# A nanobody against an Ectobacillus SCP2 domain

The surface this nanobody covers on the SCP2 domain-containing protein from Ectobacillus is made of a helix near the N-terminus, a helical stretch in mid-chain and a loop near the C-terminus. All structures and binding effects described here are predicted by a model, and none is an experimental result.

Target sequence: MISLLQSFAMHAQGQEHLKPLLPKQERAVSFRFGGESCTIRLSQQGITVSEGEESVEVVTVQQEEDLQKLLAGAVRMQPLLRRKGMVYTGTYRTLLLLESLFYVSQPLEQGA

Starting nanobody: EVQLVESGGGLVQAGGSLRLSCVASGIISSLNFMAWYRQPPGNERDWVATILGDFTIYADSVKGRFTVSRDNAKNTLYLQMNSLEPEDTATYYCWDQDRNIWGQGTLVTVSS

In silico complex, binder last:
Amino acid sequence: MISLLQSFAMHAQGQEHLKPLLPKQERAVSFRFGGESCTIRLSQQGITVSEGEESVEVVTVQQEEDLQKLLAGAVRMQPLLRRKGMVYTGTYRTLLLLESLFYVSQPLEQGA
Amino acid sequence: EVQLVESGGGLVQAGGSLRLSCVASGIISSLNFMAWYRQPPGNERDWVATILGDFTIYADSVKGRFTVSRDNAKNTLYLQMNSLEPEDTATYYCWDQDRNIWGQGTLVTVSS
């Protein structure tokens, strides 16, 4: 899980179309899967991932494949939440940030 | 400027194999977040597979039959397609998610 999120973070820092979505003030979100935890930190200054649960805003992942597909832009977060593939505890503002971040990871539909 | 060029498409019998190549031109440091999509005739573009760092992620319809790999020394992303079916007939596109650019596509036709 942590290496998957680290790969995403490294990629996302280079994506120009994601930068406007990132907050100026850092926001931290922790992810849990199978007893493993890590924390992603999001800001316009960068995206970092560290081991451990360091945020009160937590995404619990039931299947790592669902996280993989979410990060690839192949599925949206809201259906995963409704089907309990993911469970989120935290503020709605942070949930909207996560959903926007992962939705824009999809290819743009214009002309390609 | 970075451009992507797909090749390796063609006509193949059902059950056969093809390997597609996507060559990135220009200066890029790595192919860390790339994807294959396909567009069947008269249909929308469908996600096929994604490489994200060391992870490969596949659509359910191709899992076990298709394999994505990369050769960073050659700036090339590959799609190995085995056990091809007529339903795999499509124009295949590679996509660089880091830079949000598409290739021109390569046509694969699978006859029964």
């Amino acid at each position: 899980m942590i290496s998957l999120l680290q790969s995403f973070a490294m990629h996302a820092q280079g994506q120009e179309h994601l930068k406007p979505l990132l907050p100026k003030q850092e926001r931290a979100v922790s992810f849990r899967f199978g007893g493993e935890s890590c924390t992603i930190r999001l800001s316009q200054q960068g995206i970092t991932v560290s081991e451990g649960e360091e945020s009160v805003e937590v995404v619990t992942v039931q299947q790592e494949e669902d996280l993989q597909k979410l990060l690839a832009g192949a599925v949206r977060m809201q259906p995963l939440l409704r089907r309990k593939g993911m469970v989120y505890t935290g503020t709605y503002r942070t949930l909207l940030l996560l959903e926007s971040l992962f939705y824009v990871s999809q290819p743009l539909e214009q002309g390609a | 400027e970075v451009q992507l060029v797909e090749s390796g498409g063609g006509l193949v019998q059902a059950g056969g194999s093809l390997r597609l190549s996507c060559v990135a031109s220009g200066i890029i440091s790595s192919l860390n977040f790339m994807a294959w999509y396909r567009q069947p005739p008269g249909n929308e573009r469908d996600w096929v597979a994604t490489i994200l760092g060391d992870f490969t992620i596949y659509a359910d319809s191709v899992k076990g039959r298709f394999t994505v790999s990369r050769d960073n020394a050659k700036n090339t992303l590959y799609l190995q397609m085995n056990s091809l079916e007529p339903e795999d007939t499509a124009t295949y596109y590679c996509w660089d998610q880091d830079r949000n650019i598409w290739g021109q596509g390569t046509l694969v036709t699978v006859s029964s």

Residues are numbered sequentially along each chain, without an antibody numbering scheme. Each round mutates the nanobody and compares the result with the working design, the best one so far.

## CDR2 and its neighbours

What does p.Thr50Gly do in CDR2? It comes out behind in the prediction. Thr50 rests against the target's Ala72, and with glycine the model cannot place the nanobody reliably. Removing the side chain probably leaves a gap and loosens the backbone.

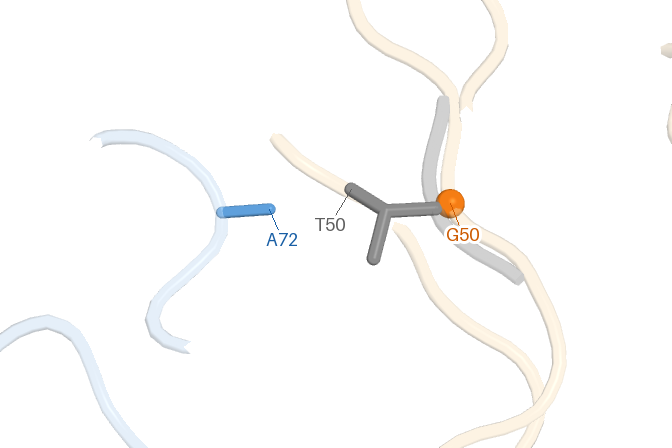
The p.Thr50Gly variant overlaid on the earlier pose near target Ala72, with the old side chain gray, the new one orange and target residues blue. In every panel, a dashed line is a polar contact in that particular model; a bond that most other predictions lack is treated as absent in the text.

How do p.Thr50Asn and p.Ile57Pro fare together? The pair also falls behind. Thr50 and Ile57 lie against target Ala72 and Gln68 respectively, but the variant has no dependable binding geometry. Asparagine adds polarity and proline constrains the backbone, and either could be responsible.

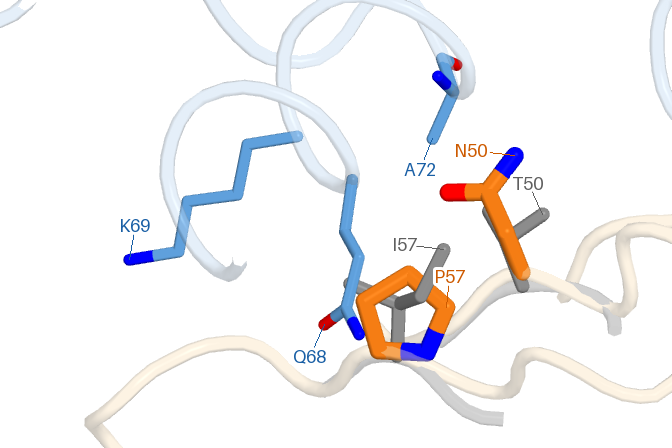
The mutations p.Thr50Asn and p.Ile57Pro, overlaid on the earlier pose beside target Gln68, Lys69 and Ala72.

What about p.Leu52Val, also in CDR2? The prediction puts it behind. Leu52 reaches Ser7 and Phe8 on the target's N-terminal helix, whereas the valine variant's placement is uncertain. Valine is still hydrophobic but may be too short.

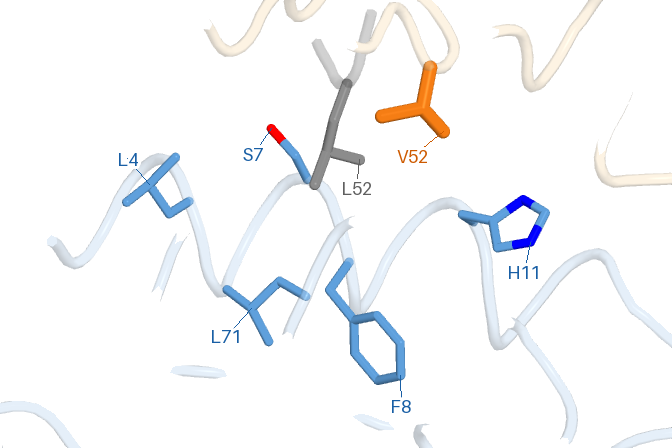
A close-up of p.Leu52Val with target Leu4, Ser7, Phe8, His11 and Leu71.

What follows from p.Gln97Lys in CDR3? It comes out behind. Gln97 touches target Ser105 and hydrogen-bonds to its backbone, and with lysine no convincing complex emerges. A longer, charged side chain may fit poorly where a neutral amide sits.

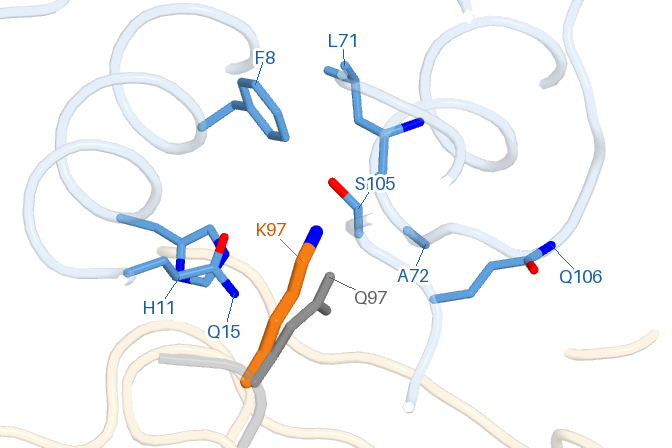
An overlay of p.Gln97Lys on the earlier pose, with target residues including His11, Ser105 and Gln106.

And p.Phe33His in CDR1? This too ends up behind, so the starting sequence remains the working design. Phe33 nestles among target Phe8, His11 and Ala72, and histidine leaves the docking unresolved. Its smaller, more polar ring is probably a poor match for this largely nonpolar spot.

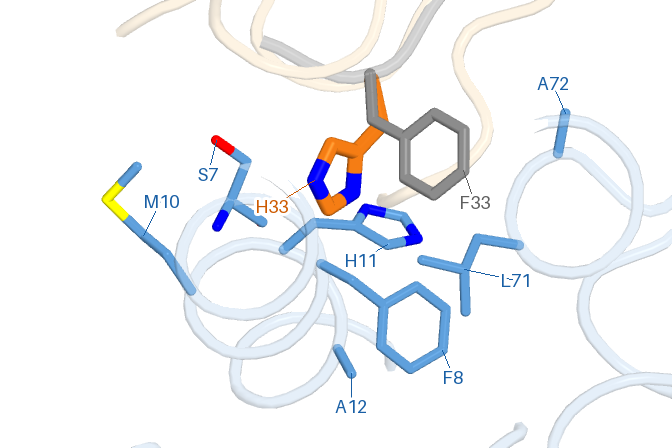
The p.Phe33His variant on the earlier pose, with target residues including Phe8, His11 and Ala72.

## CDR3 and CDR1

Where does p.Asn100Arg in CDR3 lead? It comes out far ahead in the prediction and becomes the working design. Asn100 touches only target Leu108, while the longer arginine also reaches His17.

The framework engages more of the target's C-terminal loop as well: nanobody Arg45 meets Gln110, and nanobody Trp102 hydrogen-bonds to the backbone of Leu108. In CDR3, Trp95 trades target Gln106 for Leu108. The gain may owe as much to this resettling as to arginine's own reach.

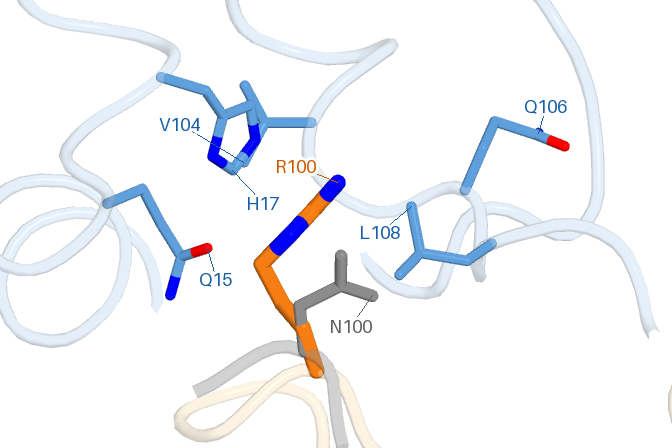
A close-up of p.Asn100Arg with target Gln15, His17, Val104, Gln106 and Leu108.

What happens when p.Phe33Val joins p.Asp98Leu? The variant lands far behind. Phe33 leans on target Phe8 and His11, and Asp98 in CDR3 hydrogen-bonds to that same histidine. With the ring and the hydrogen-bonding group both gone, the model finds no trustworthy arrangement, though the blame cannot be divided.

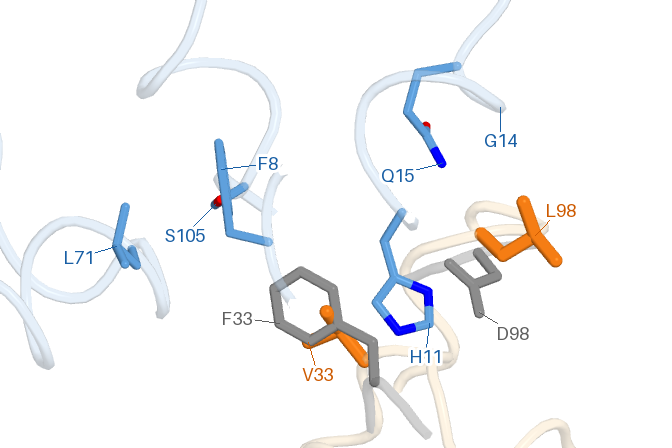
The mutations p.Phe33Val and p.Asp98Leu on the earlier pose, with target residues including Phe8, His11 and Gln15.

How does p.Phe33His do now that the nanobody carries Arg100? It comes out far behind. In place of phenylalanine's contact with target Phe8 and His11, there is again no reliable placement. The improved CDR3 apparently cannot compensate.

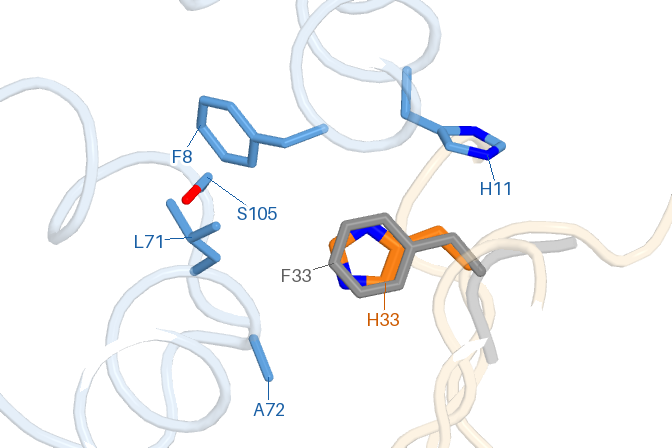
A close-up of p.Phe33His with target Phe8, His11, Leu71, Ala72 and Ser105.

## Along the target's helices

What is the effect of p.Phe55His in CDR2? The prediction places it ahead, and it is carried forward. Phe55 simply lies against target Ser3 and Leu4. Histidine keeps the contact with Leu4 and adds hydrogen bonds to Ser3 and the Leu4 backbone. A polar ring plausibly suits the start of a helix, where backbone groups often lack partners. Nanobody Leu52 now touches target Leu4 too, and Gln97 meets target His11.

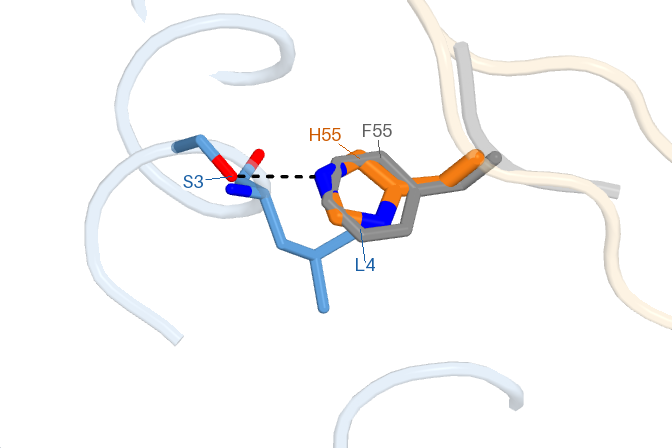
A close-up of p.Phe55His beside target Ser3 and Leu4.

How do p.Ile57Leu and p.Arg100Leu compare? Together they come out behind. Leu57 keeps isoleucine's contact with target Gln68, while Leu100 holds on to target Leu108 but misses His17. Elsewhere, nanobody Phe33 loses target Phe8, and Asp98 loses a backbone hydrogen bond to target Gln15. Losing arginine is a plausible cause, but this round does not isolate it.

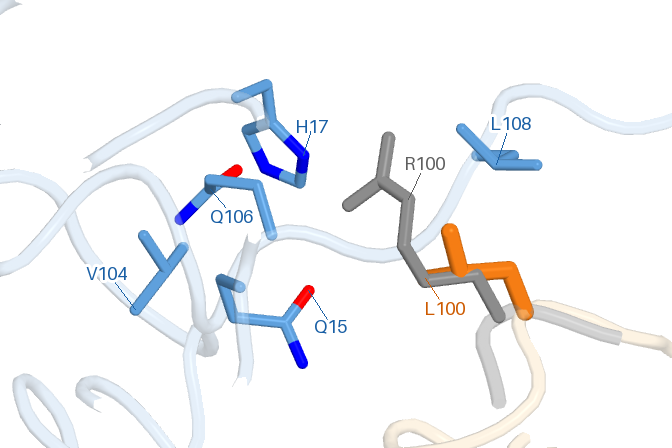
A close-up of p.Arg100Leu with target Gln15, His17, Val104, Gln106 and Leu108.

What comes of p.Leu52Ala? It falls far behind in the prediction. Leu52 spans target Leu4, Ser7 and Phe8, and with alanine the model cannot settle on a complex. As with valine, insufficient reach is the likely problem.

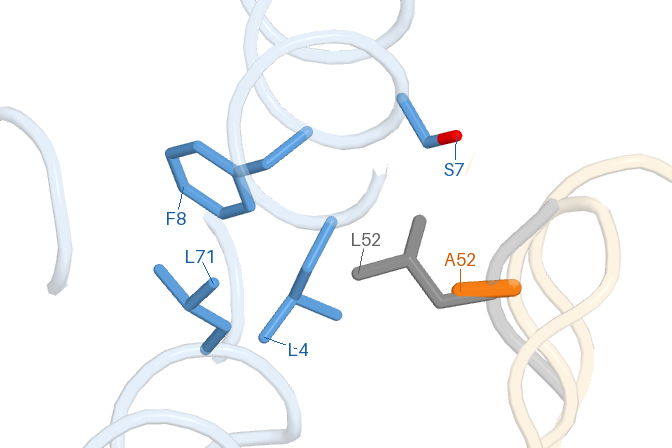
The p.Leu52Ala variant on the earlier pose, with target Leu4, Ser7, Phe8 and Leu71.

What if p.Phe33Ile is combined with p.Leu52Phe? The combination is far behind. Both original side chains touch target Phe8, and moving the ring from one position to the other leaves the binding mode uncertain. Shape seems to matter beyond hydrophobicity, though phenylalanine at 52 cannot be judged separately.

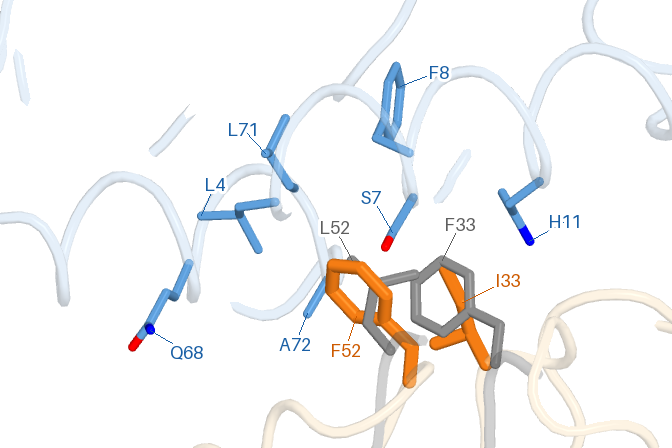
The mutations p.Phe33Ile and p.Leu52Phe, with target residues including Leu4, Phe8, His11 and Ala72.

And p.Phe33Glu with p.Leu52Gly? These come out far behind as well. The original residues cover target Leu4, Ser7, Phe8, His11 and Ala72, and their replacements yield no credible docking. A charge beside a cavity probably suits this patch badly.

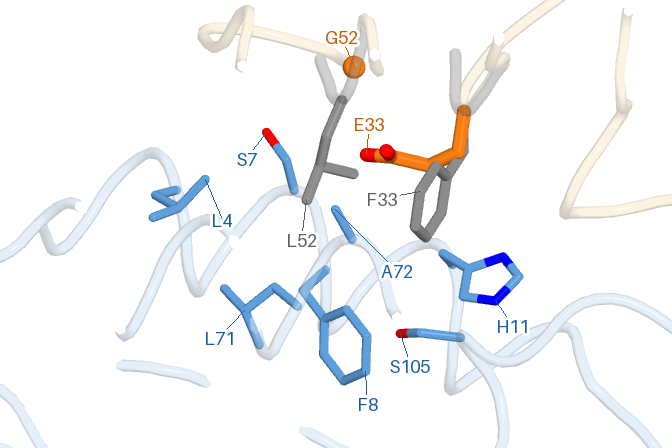
The mutations p.Phe33Glu and p.Leu52Gly on the earlier pose, with target residues including Leu4, Ser7, Phe8 and His11.

## Around the target's His11 and Ser105

How does p.Phe33Tyr fare alongside p.Arg100Thr? The prediction has the pair behind. Tyr33 retains target Phe8 and His11, gives up Ala72, and hydrogen-bonds to Ser105 and the backbone of Leu71. Thr100 touches target Leu108 but not His17. The tyrosine looks well accommodated, so the shorter residue at 100 may be the cost, although neither mutation is tested alone.

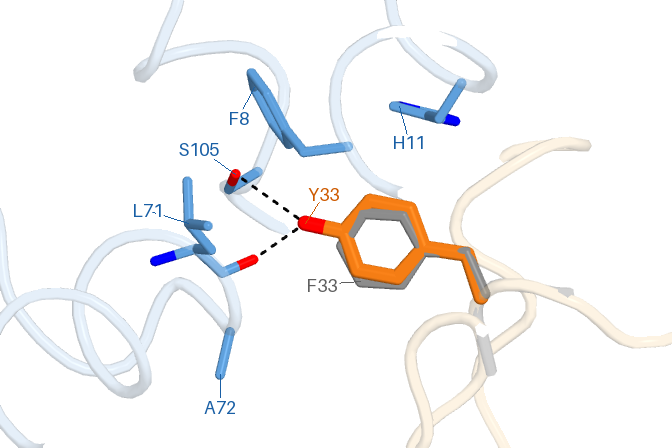
A close-up of p.Phe33Tyr with target Phe8, His11, Leu71, Ala72 and Ser105.

What do p.Gln97Asn and p.Asp98Glu do in CDR3? They come out ahead, and both enter the working design. Asn97 keeps glutamine's contacts with target His11 and Ser105, along with the hydrogen bond to the Val104 backbone that glutamine makes by this stage. It also hydrogen-bonds to His11. Glu98 only rests against His11, giving up aspartate's hydrogen bonds to that residue and Gln15.

Meanwhile, nanobody Arg100 leaves target His17 and Leu108 and bonds to the Gln106 backbone, and Phe33 gains target Ser105. The loop seems to find a better overall fit, for which neither mutation alone can be credited.

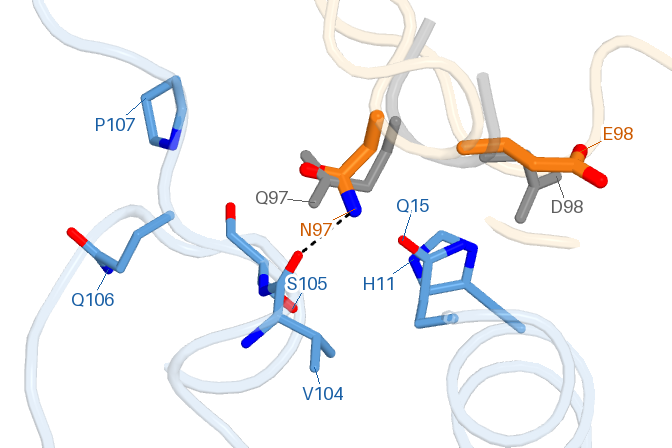
The mutations p.Gln97Asn and p.Asp98Glu, with target residues including His11, Gln15, Val104 and Ser105.

What does p.Phe33Ile do by itself? It comes out far behind in the prediction. Phe33 now touches target Phe8, His11 and Ser105, and isoleucine leaves the nanobody without a well-defined position. A branched hydrophobic side chain appears unable to replace the broad ring.

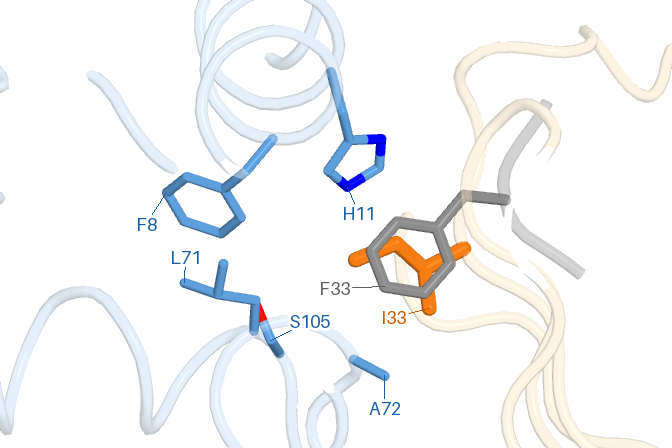
A close-up of p.Phe33Ile with target Phe8, His11, Leu71, Ala72 and Ser105.

## The CDR2 and CDR1 contacts

Where does p.Leu52Ile stand? It comes out about level, and the working design keeps leucine. Isoleucine retains target Leu4 and Ser7 and exchanges Phe8 for Leu71. An aliphatic side chain of equal size seems to fill the space comparably.

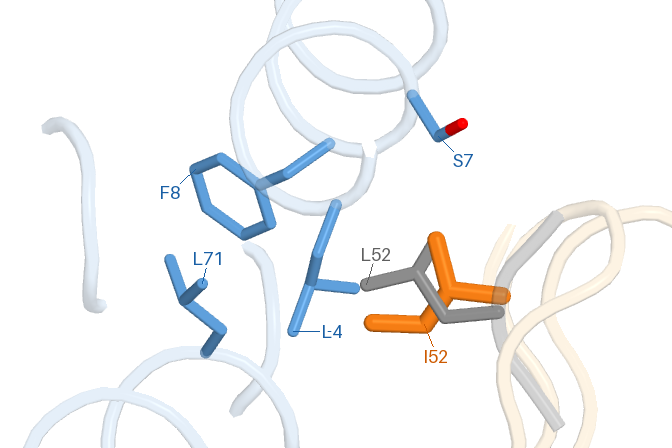
A close-up of p.Leu52Ile with target Leu4, Ser7, Phe8 and Leu71.

What about p.His55Ile? The prediction puts it far behind. His55 touches and hydrogen-bonds with target Ser3 and Leu4, while the isoleucine variant cannot be positioned with confidence. Phenylalanine holds a pose here without those bonds, so losing the flat ring probably matters too.

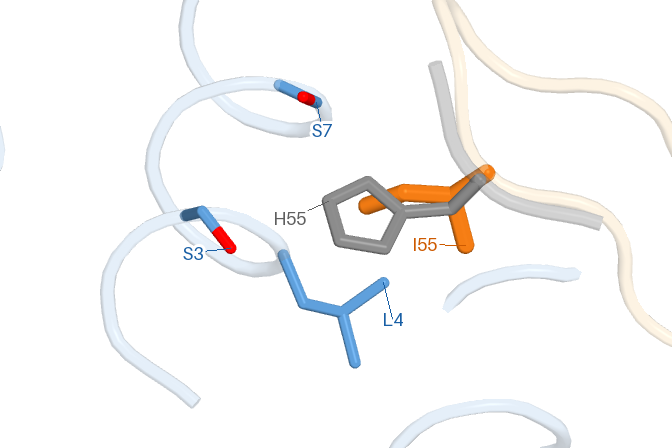
A close-up of p.His55Ile with target Ser3, Leu4 and Ser7.

How does p.Phe33Trp turn out? It is roughly even in the prediction and is not adopted. Tryptophan keeps target Phe8, His11 and Ser105 and adds Val104, while nanobody His55 gains a bond to the target's Ser3 backbone. However, nanobody Trp47, Thr50 and Leu52 lose target Lys69, Ala72 and Leu4 respectively, which may offset those gains.

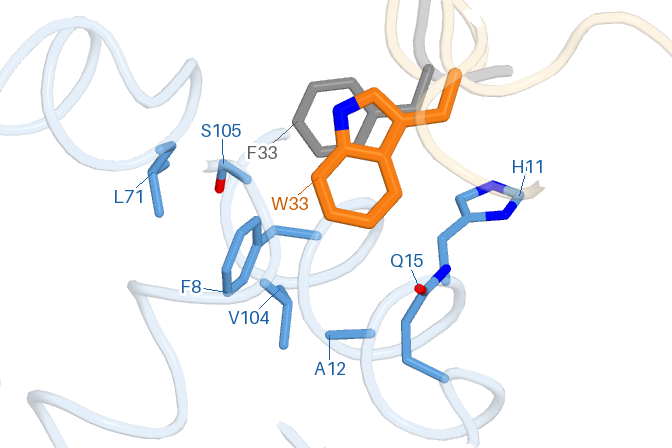
A close-up of p.Phe33Trp with target residues including Phe8, His11, Val104 and Ser105.

## What this target wants

The best design carries p.Phe55His, p.Gln97Asn, p.Asp98Glu and p.Asn100Arg. It comes out far ahead of the start in the prediction, with a confidently modelled interface.

Final nanobody: EVQLVESGGGLVQAGGSLRLSCVASGIISSLNFMAWYRQPPGNERDWVATILGDHTIYADSVKGRFTVSRDNAKNTLYLQMNSLEPEDTATYYCWDNERRIWGQGTLVTVSS

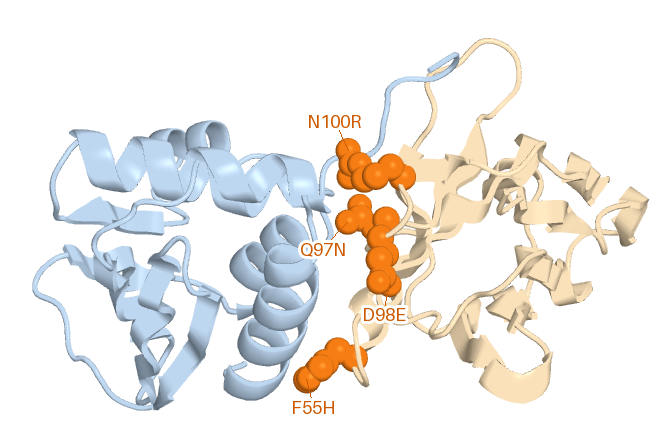
The whole final complex, with the target pale blue, the nanobody pale orange and the side chains that differ from the start as orange spheres.

Against the target's Phe8 and His11, the predictions favor a large aromatic ring at nanobody position 33, either phenylalanine or tryptophan. They favor leucine or isoleucine at 52 along the same helix, histidine at 55 to bond with target Ser3 and Leu4, and keeping Thr50 against target Ala72.

In CDR3, they favor Asn97 paired with Glu98 beside target His11. They also favor a long polar arginine at 100, which ends up bonding to the backbone of target Val104 and Gln106.

Other contacts are modelled but untested by mutation. Nanobody Tyr37, Trp95 and Trp102 surround target Pro107, and nanobody Asp60 and Lys63 form salt bridges with target Lys69 and Glu65 respectively.

The predictions argue against histidine or non-aromatic residues at 33, glycine at 50, shorter side chains at 52, isoleucine at 55 and lysine at 97. Replacing Arg100 also looks unfavorable, though that evidence comes from paired mutations.